A minibinder for a Microbacterium conjugal transfer protein

The surface this binder covers on the Microbacterium conjugal transfer protein has three parts: a helical stretch near the N-terminus, a loop near the C-terminus, and arginines on neighboring strands. It mixes small nonpolar patches with positive charges and exposed backbone.

The target sequence: MIRAEDVAATLERGRRNAEVRMTETVEVGTFKDDVDSDGAPIRVPVVTRYSGIGRIKYESLTLTDTDKSAQVVAVQRPLLSIPVTSPRLHDGDEVKVTASASDGLLVDRTYSVEGAPQAGQTTSHRYPLKELS

The starting binder, a helical protein of 94 residues: SEYEEDEREFERFFEEVARRIRRRGVRRRRDVLRIMQEVKDEGELEMDEDDADFLIEYVIFEFAKELEEEEEEEVEDLIRKLERFFRRLFRVLR

Folding the sequences together gives this model.
């Protein structure tokens, strides 16, 4: 029976396709405040858990409104996708976008990983984020 | 397992596709695939687009493995095929 091998080939192709959409470069881990050679404030890595390609995607989420008066509130939730081969990220890890081929406005944005992955273990590892900057 | 959350998400996706197949009386494989694309593009299931693309490609692959059948199939036969494809997928992923 070759069905298991067939699914694996299809999955590998799906994972490669997901990586094509990972047009950001991210550094994930812990950071500290420091200064550059000109005395300007910077954040430098202390522990790097992951450094590589990723995707920052803002997901629209419809929530029950805050006063339940029938007003629907749409919320934009940032999600990080990284390859399935990447190490497991931790709640509270900081994410810095160091480059983006698709949206230069993402560059130098920072986020924190919020909780454990909720779904999306098939083509990528996906993490909900909280925007820090 | 690490796929349990994905399995429920994919199950909801296939269930919505099946619901549309029945409602519209779809009997052609390419119309099944068109419905899958519609469910992906509408975004109401909050399914990741890369996972949805993978599922569509997987169904294309499974259809291609079958011997050629009549140009049209019974609605419930198409739905049973999708259910078999879904079960086969998660048997392999576990």

Every structure and binding effect described here is predicted by computer, not measured. At the start, the binder's first helix meets the target's G120–T122 loop, its third runs along the target's helical stretch, and its fourth reaches the target's A4 and V7. All edits are to the binder, and each mutant is built from and compared with the running best.

The first mutant, E57M with V92P, is expected to be a far weaker binder, and yields no reliable model of the complex. Methionine cannot keep E57's salt bridge to target R13, and proline may distort the fourth helix where V92 touches target A4 and V7. Either could be responsible.

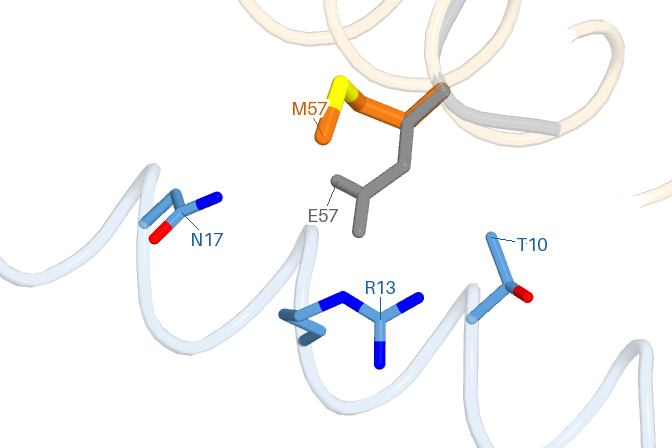
E57M laid onto the earlier design's pose near target T10, R13 and N17, with the old side chain gray, the new one orange and target residues blue. Dashes in these pictures mark polar contacts in a single prediction; only those that persist from model to model count as bonds in the text.

F61Q, in the third helix, outperforms the start in silico and becomes the running best. The phenylalanine lay against target D6, whereas glutamine only grazes target T10 and R13. An amide may suit these polar neighbors better than a ring, though the contacts alone hardly explain the gain.

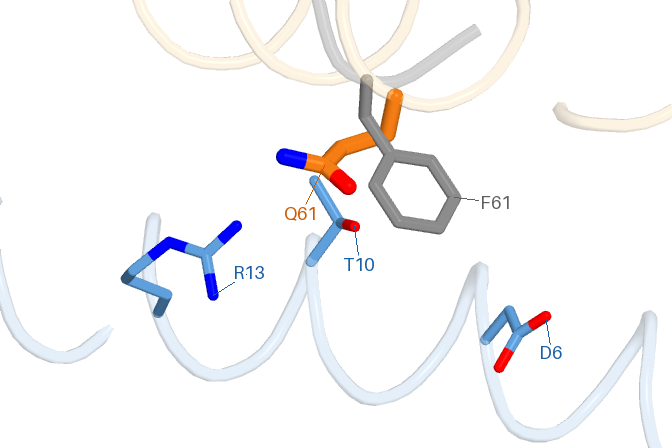
F61Q with target D6, T10 and R13.

R88M, in the fourth helix, is expected to reduce affinity. The arginine has no lasting contact with the target, while methionine reaches target I2 and binder Q61 gains a hydrogen bond to target T10. These apparent gains leave the decline unexplained.

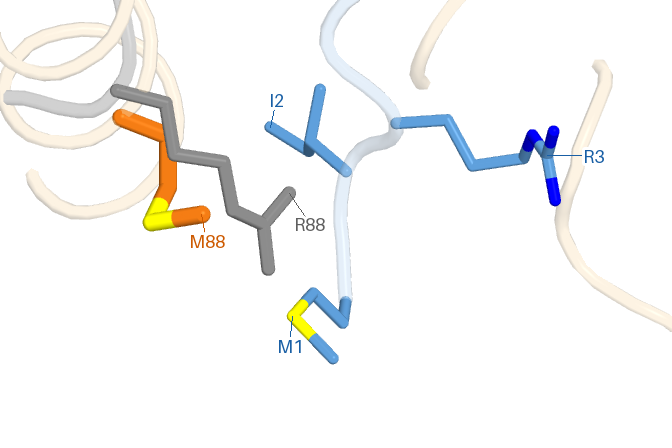
R88M with target M1, I2 and R3.

With D6E, the mutant underperforms in silico. In the first helix, binder D6 hydrogen-bonds to the backbone of target G120, Q121 and T122, and to the T122 side chain. Glutamate keeps only the side-chain bond, suggesting that its extra carbon pushes the carboxylate out of register with the loop.

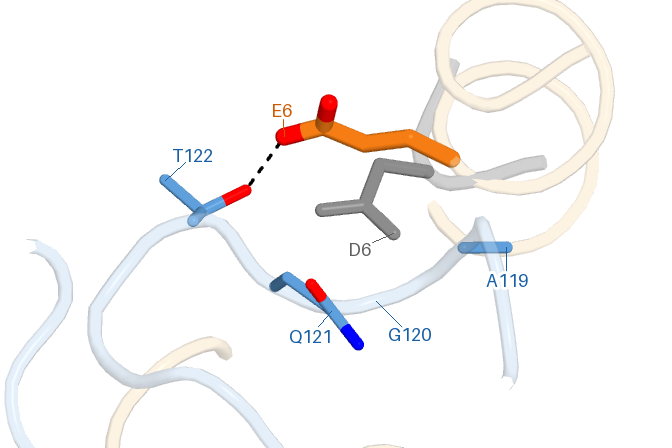
D6E with target A119, G120, Q121 and T122.

D50F is expected to reduce affinity sharply, and the binder finds no convincing placement. Near the start of the third helix, D50 sits against target A18 and pairs with target R21 and R55. A bulky, uncharged ring is probably a poor match for that positive patch.

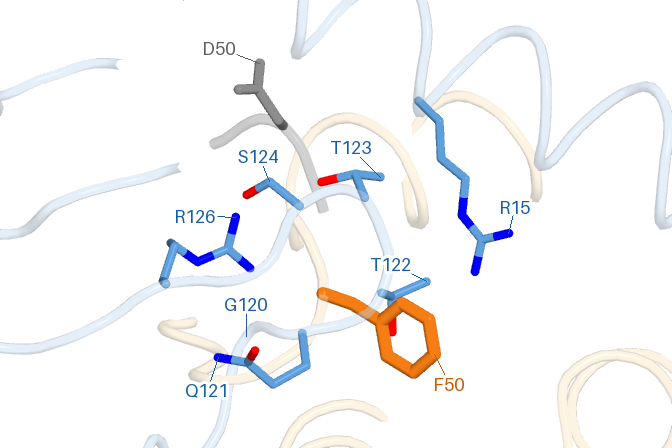
D50F laid onto the earlier design's pose, with target R15, G120–S124 and R126.

Combining E49D with D50F also underperforms badly in silico, with no dependable complex. Like its neighbor, E49 forms salt bridges to target R21 and R55. Aspartate keeps the charge with less reach, but D50F alone does similar damage, so the shortening cannot be judged.

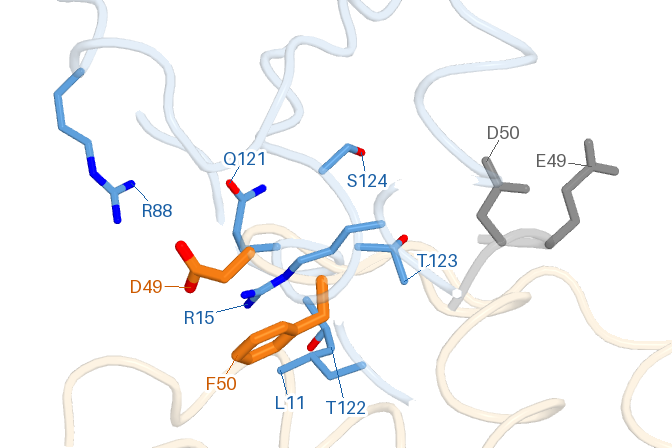
E49D and D50F laid onto the earlier design's pose, with target L11, R15, R88 and Q121–S124.

D50F paired with V92Y is expected to be a much weaker binder, again without a trustworthy placement. The mutant gives up D50's salt bridges and enlarges the side chain touching target V7. D50F could account for the whole drop, so this says little about tyrosine.

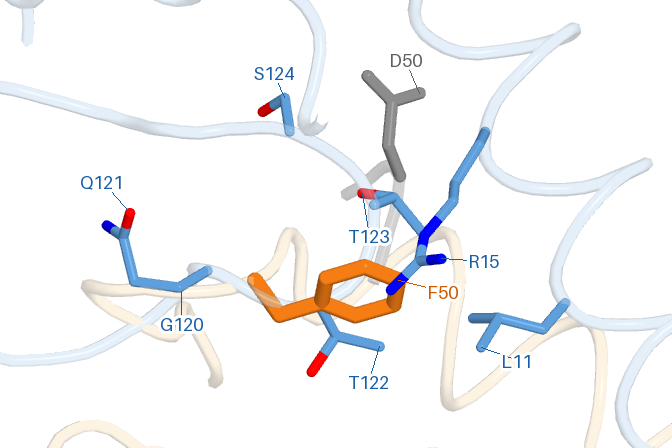
D50F laid onto the earlier design's pose, with target L11, R15 and G120–S124.

Together, E7K and V92Y are expected to enhance affinity, and both join the running best. Binder position 7, in the first helix, holds no steady contact with either charge. Tyrosine at 92 keeps target V7 and extends to A8. Wider cover of this nonpolar patch is a plausible cause, though the lysine's share is not isolated.

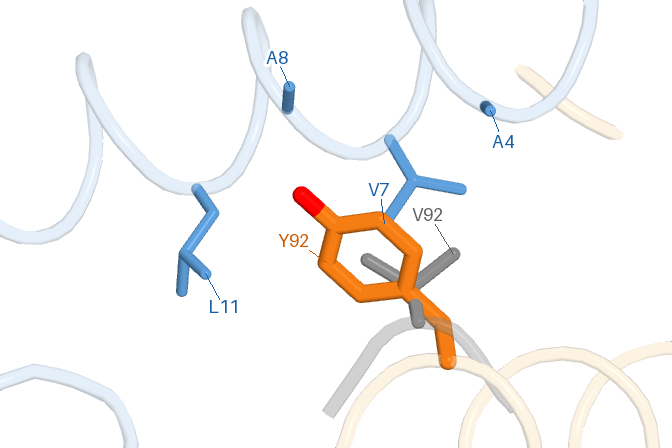
V92Y with target A4, V7, A8 and L11.

The mutant carrying E5Q and F54Y underperforms by a wide margin in silico, and its position on the target is uncertain. E5 only brushes target Q118, whereas F54 nestles among target T10, L11, T122 and T123. An added hydroxyl may not fit between helix and loop, but E5Q cannot be cleared.

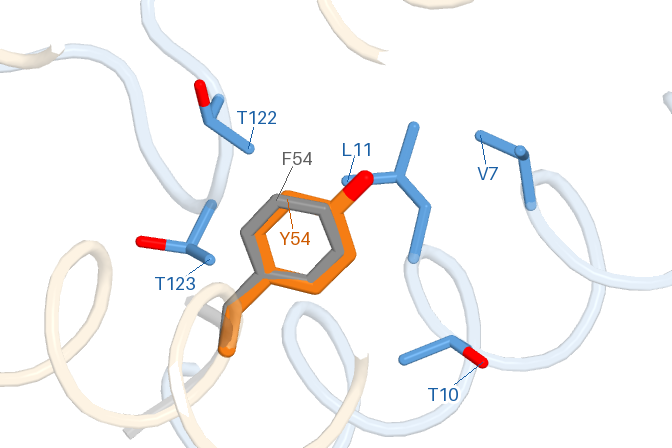
F54Y with target V7, T10, L11, T122 and T123.

E57T is expected to make a far weaker binder. Glutamate lies on target T10 and pairs with R13, while threonine keeps neither contact. The binder moves, and its D6 loses backbone hydrogen bonds to target Q121 and T122, although its E2 finds new partners. The long acidic side chain may help hold the binder in register.

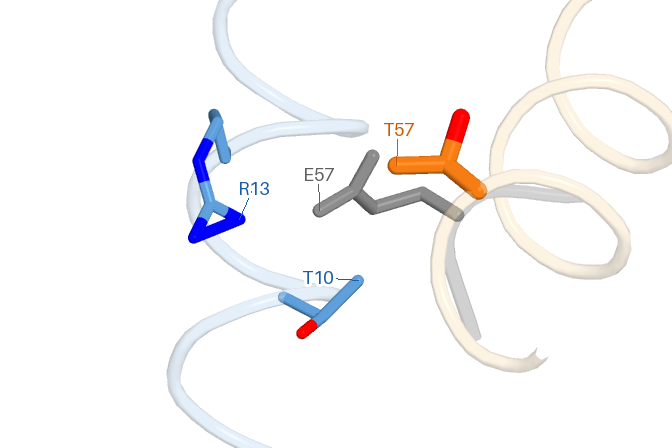
E57T with target T10 and R13.

F54W with K65Y is expected to cut affinity steeply, leaving no credible complex. K65, late in the third helix, has only a glancing contact with target D6. Suspicion falls more on tryptophan, which may overfill F54's space between target L11 and T122, but the two edits are not tested apart.

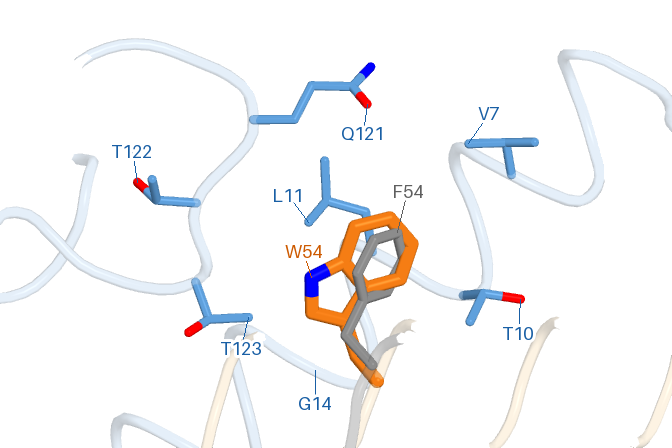
F54W with target V7, T10, L11, G14 and Q121–T123.

E9Q and R88F together outperform the running best in silico, and both are kept. Position 9, in the first helix, loses a faint contact with target R126. Where arginine had no steady partner, F88 lies across target I2, R3, A4 and V7. Binder E62 also reaches target I2, K65 bonds to the backbone of target M1, and Q61 to target T10. The ring may help seat the target's N-terminus, though E9Q could contribute.

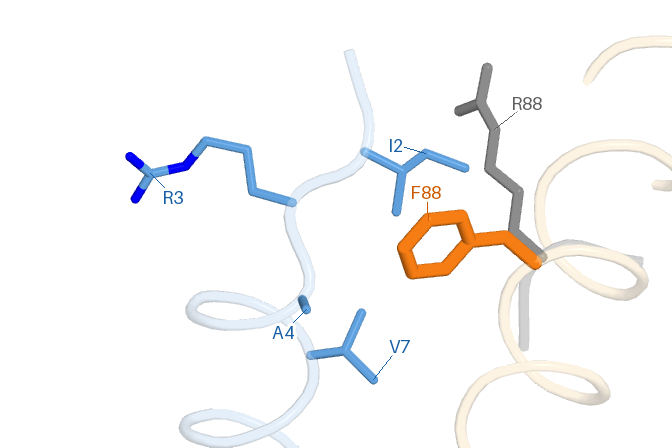
R88F with target I2, R3, A4 and V7.

A weaker binder is expected from R87E with Y92A. Neither residue at 87, in the fourth helix, engages the target steadily. Alanine at 92 keeps target V7 but gives up A4 and A8, and the contacts from binder E62 and K65 to target I2 and M1 disappear. Reduced nonpolar cover is the likelier explanation.

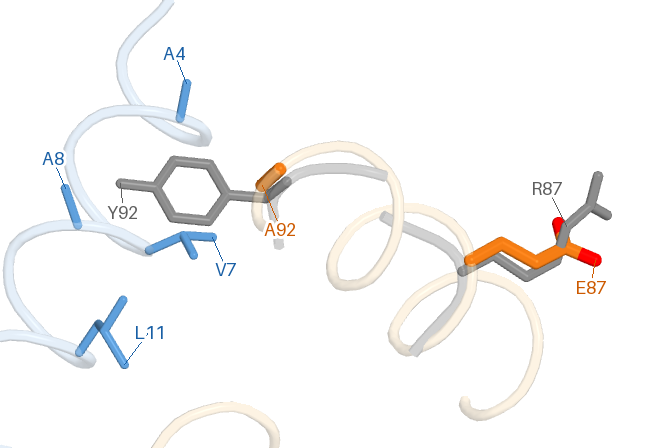
Y92A and R87E, with target A4, V7, A8 and L11.

E49Y plus L93F underperforms heavily in silico and has no well-defined bound position. Tyrosine removes the charge that pairs with target R21 and R55. L93 bonds to target Q121 through its backbone, which phenylalanine could in principle also do, so the lost charge is more suspect, though added bulk at 93 may matter.

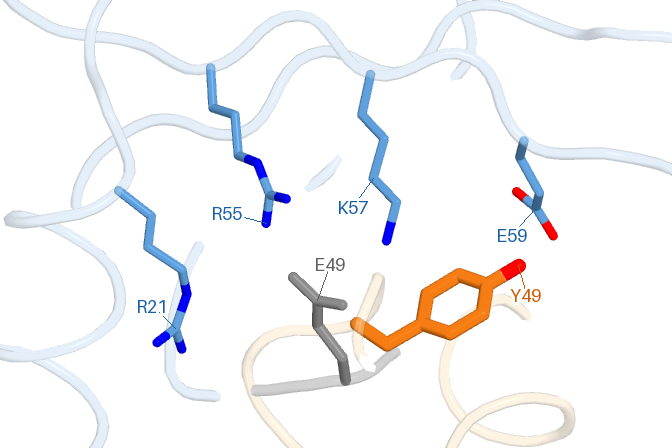
E49Y with target R21, R55, K57 and E59.

E5I and Y92A are expected to lower affinity. Position 5 trades slight contact with target Q118 and A119 for equally slight contact with G120. Alanine again touches only target V7, and binder E2, D6 and L93 each lose a polar link. Two declines sharing Y92A suggest that the tyrosine matters, although neither isolates it.

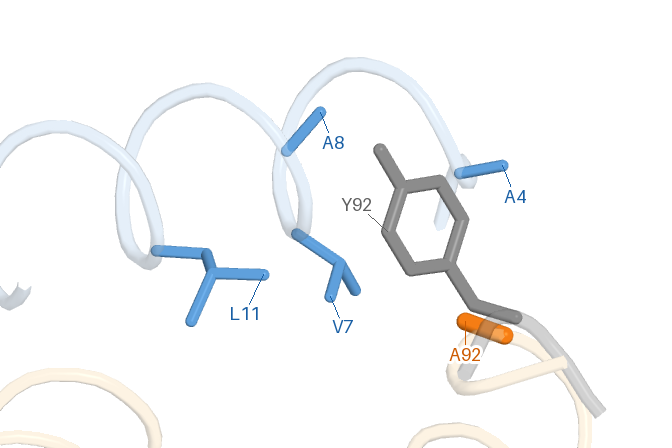
Y92A with target A4, V7, A8 and L11.

The Q61E and F88R mutant is expected to be a weaker binder. Glutamate gains a salt bridge to target R13 but loses glutamine's hydrogen bonds to target T10 and the backbone of target D6. Arginine leaves the patch F88 covered, and binder E62 and F85 lose target I2. The new charge pair seems insufficient to offset these losses.

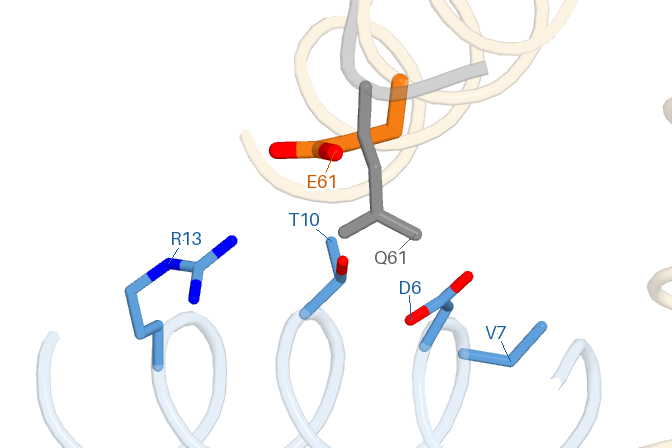
Q61E with target D6, V7, T10 and R13.

D50E with F88L greatly underperforms in silico. E50 keeps target A18 and R21 and adds a salt bridge to R55, while leucine retains only target I2 from the ring's footprint. Binder D6 loses target R126, and K65 loses target M1. Thinner cover at 88 or a longer acid crowding its neighbors could be at fault.

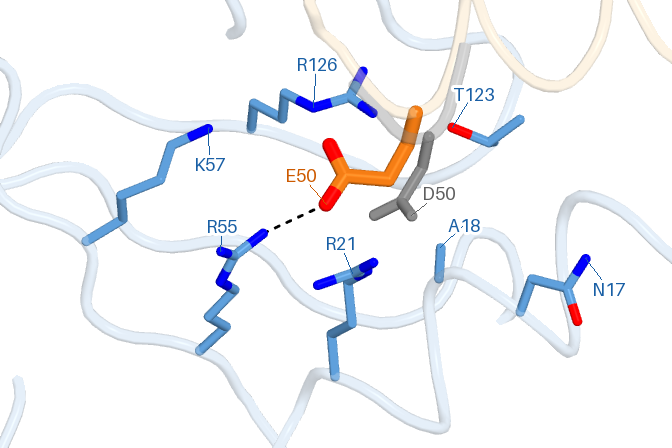
D50E with target N17, A18, R21, R55, K57, T123 and R126.

The best design overall carries E7K, E9Q, F61Q, R88F and V92Y. It far outperforms the start in silico, and its interface is predicted with confidence.

Its sequence: SEYEEDKRQFERFFEEVARRIRRRGVRRRRDVLRIMQEVKDEGELEMDEDDADFLIEYVIQEFAKELEEEEEEEVEDLIRKLERFFRFLFRYLR

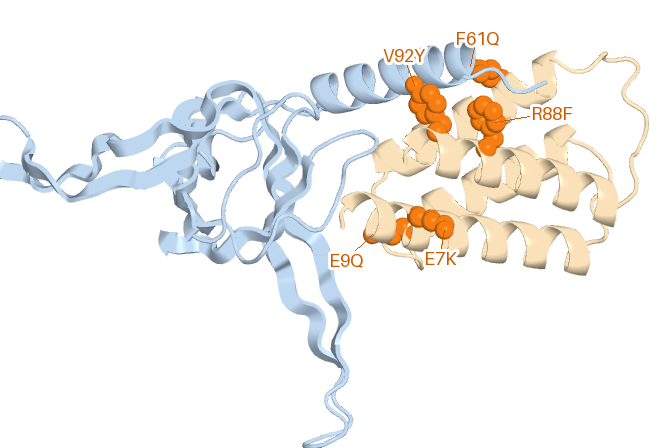
The final complex, with the target pale blue, the binder pale orange and side chains that differ from the start as orange spheres.

The predictions favor a binder that meets this target's arginines and loop with well-placed acids. Aspartate at binder position 6 fits the backbone of target G120–T122. Binder E49, D50 and D53 gather around target R21, with E49 also reaching R55, while D48 and D51 pair with target R126. Of these, D48, D51 and D53 are never varied. Glutamate at 57 is preferred to threonine, although it is not among the final model's steady contacts.

Along the target's helix, the predictions favor phenylalanine at binder position 54, beside target L11, and a neutral amide at 61, beside target D6 and T10. They also favor aromatic rings at 88 and 92 to cover target I2, A4, V7 and A8, although the support for 54, 88 and 92 comes from paired edits.

The clearest things to avoid, by these predictions, are a longer acid at 6, a ring at 50, threonine at 57 and methionine at 88. Paired edits also caution against a ring at 49, larger rings at 54, leucine at 88, and alanine or proline at 92.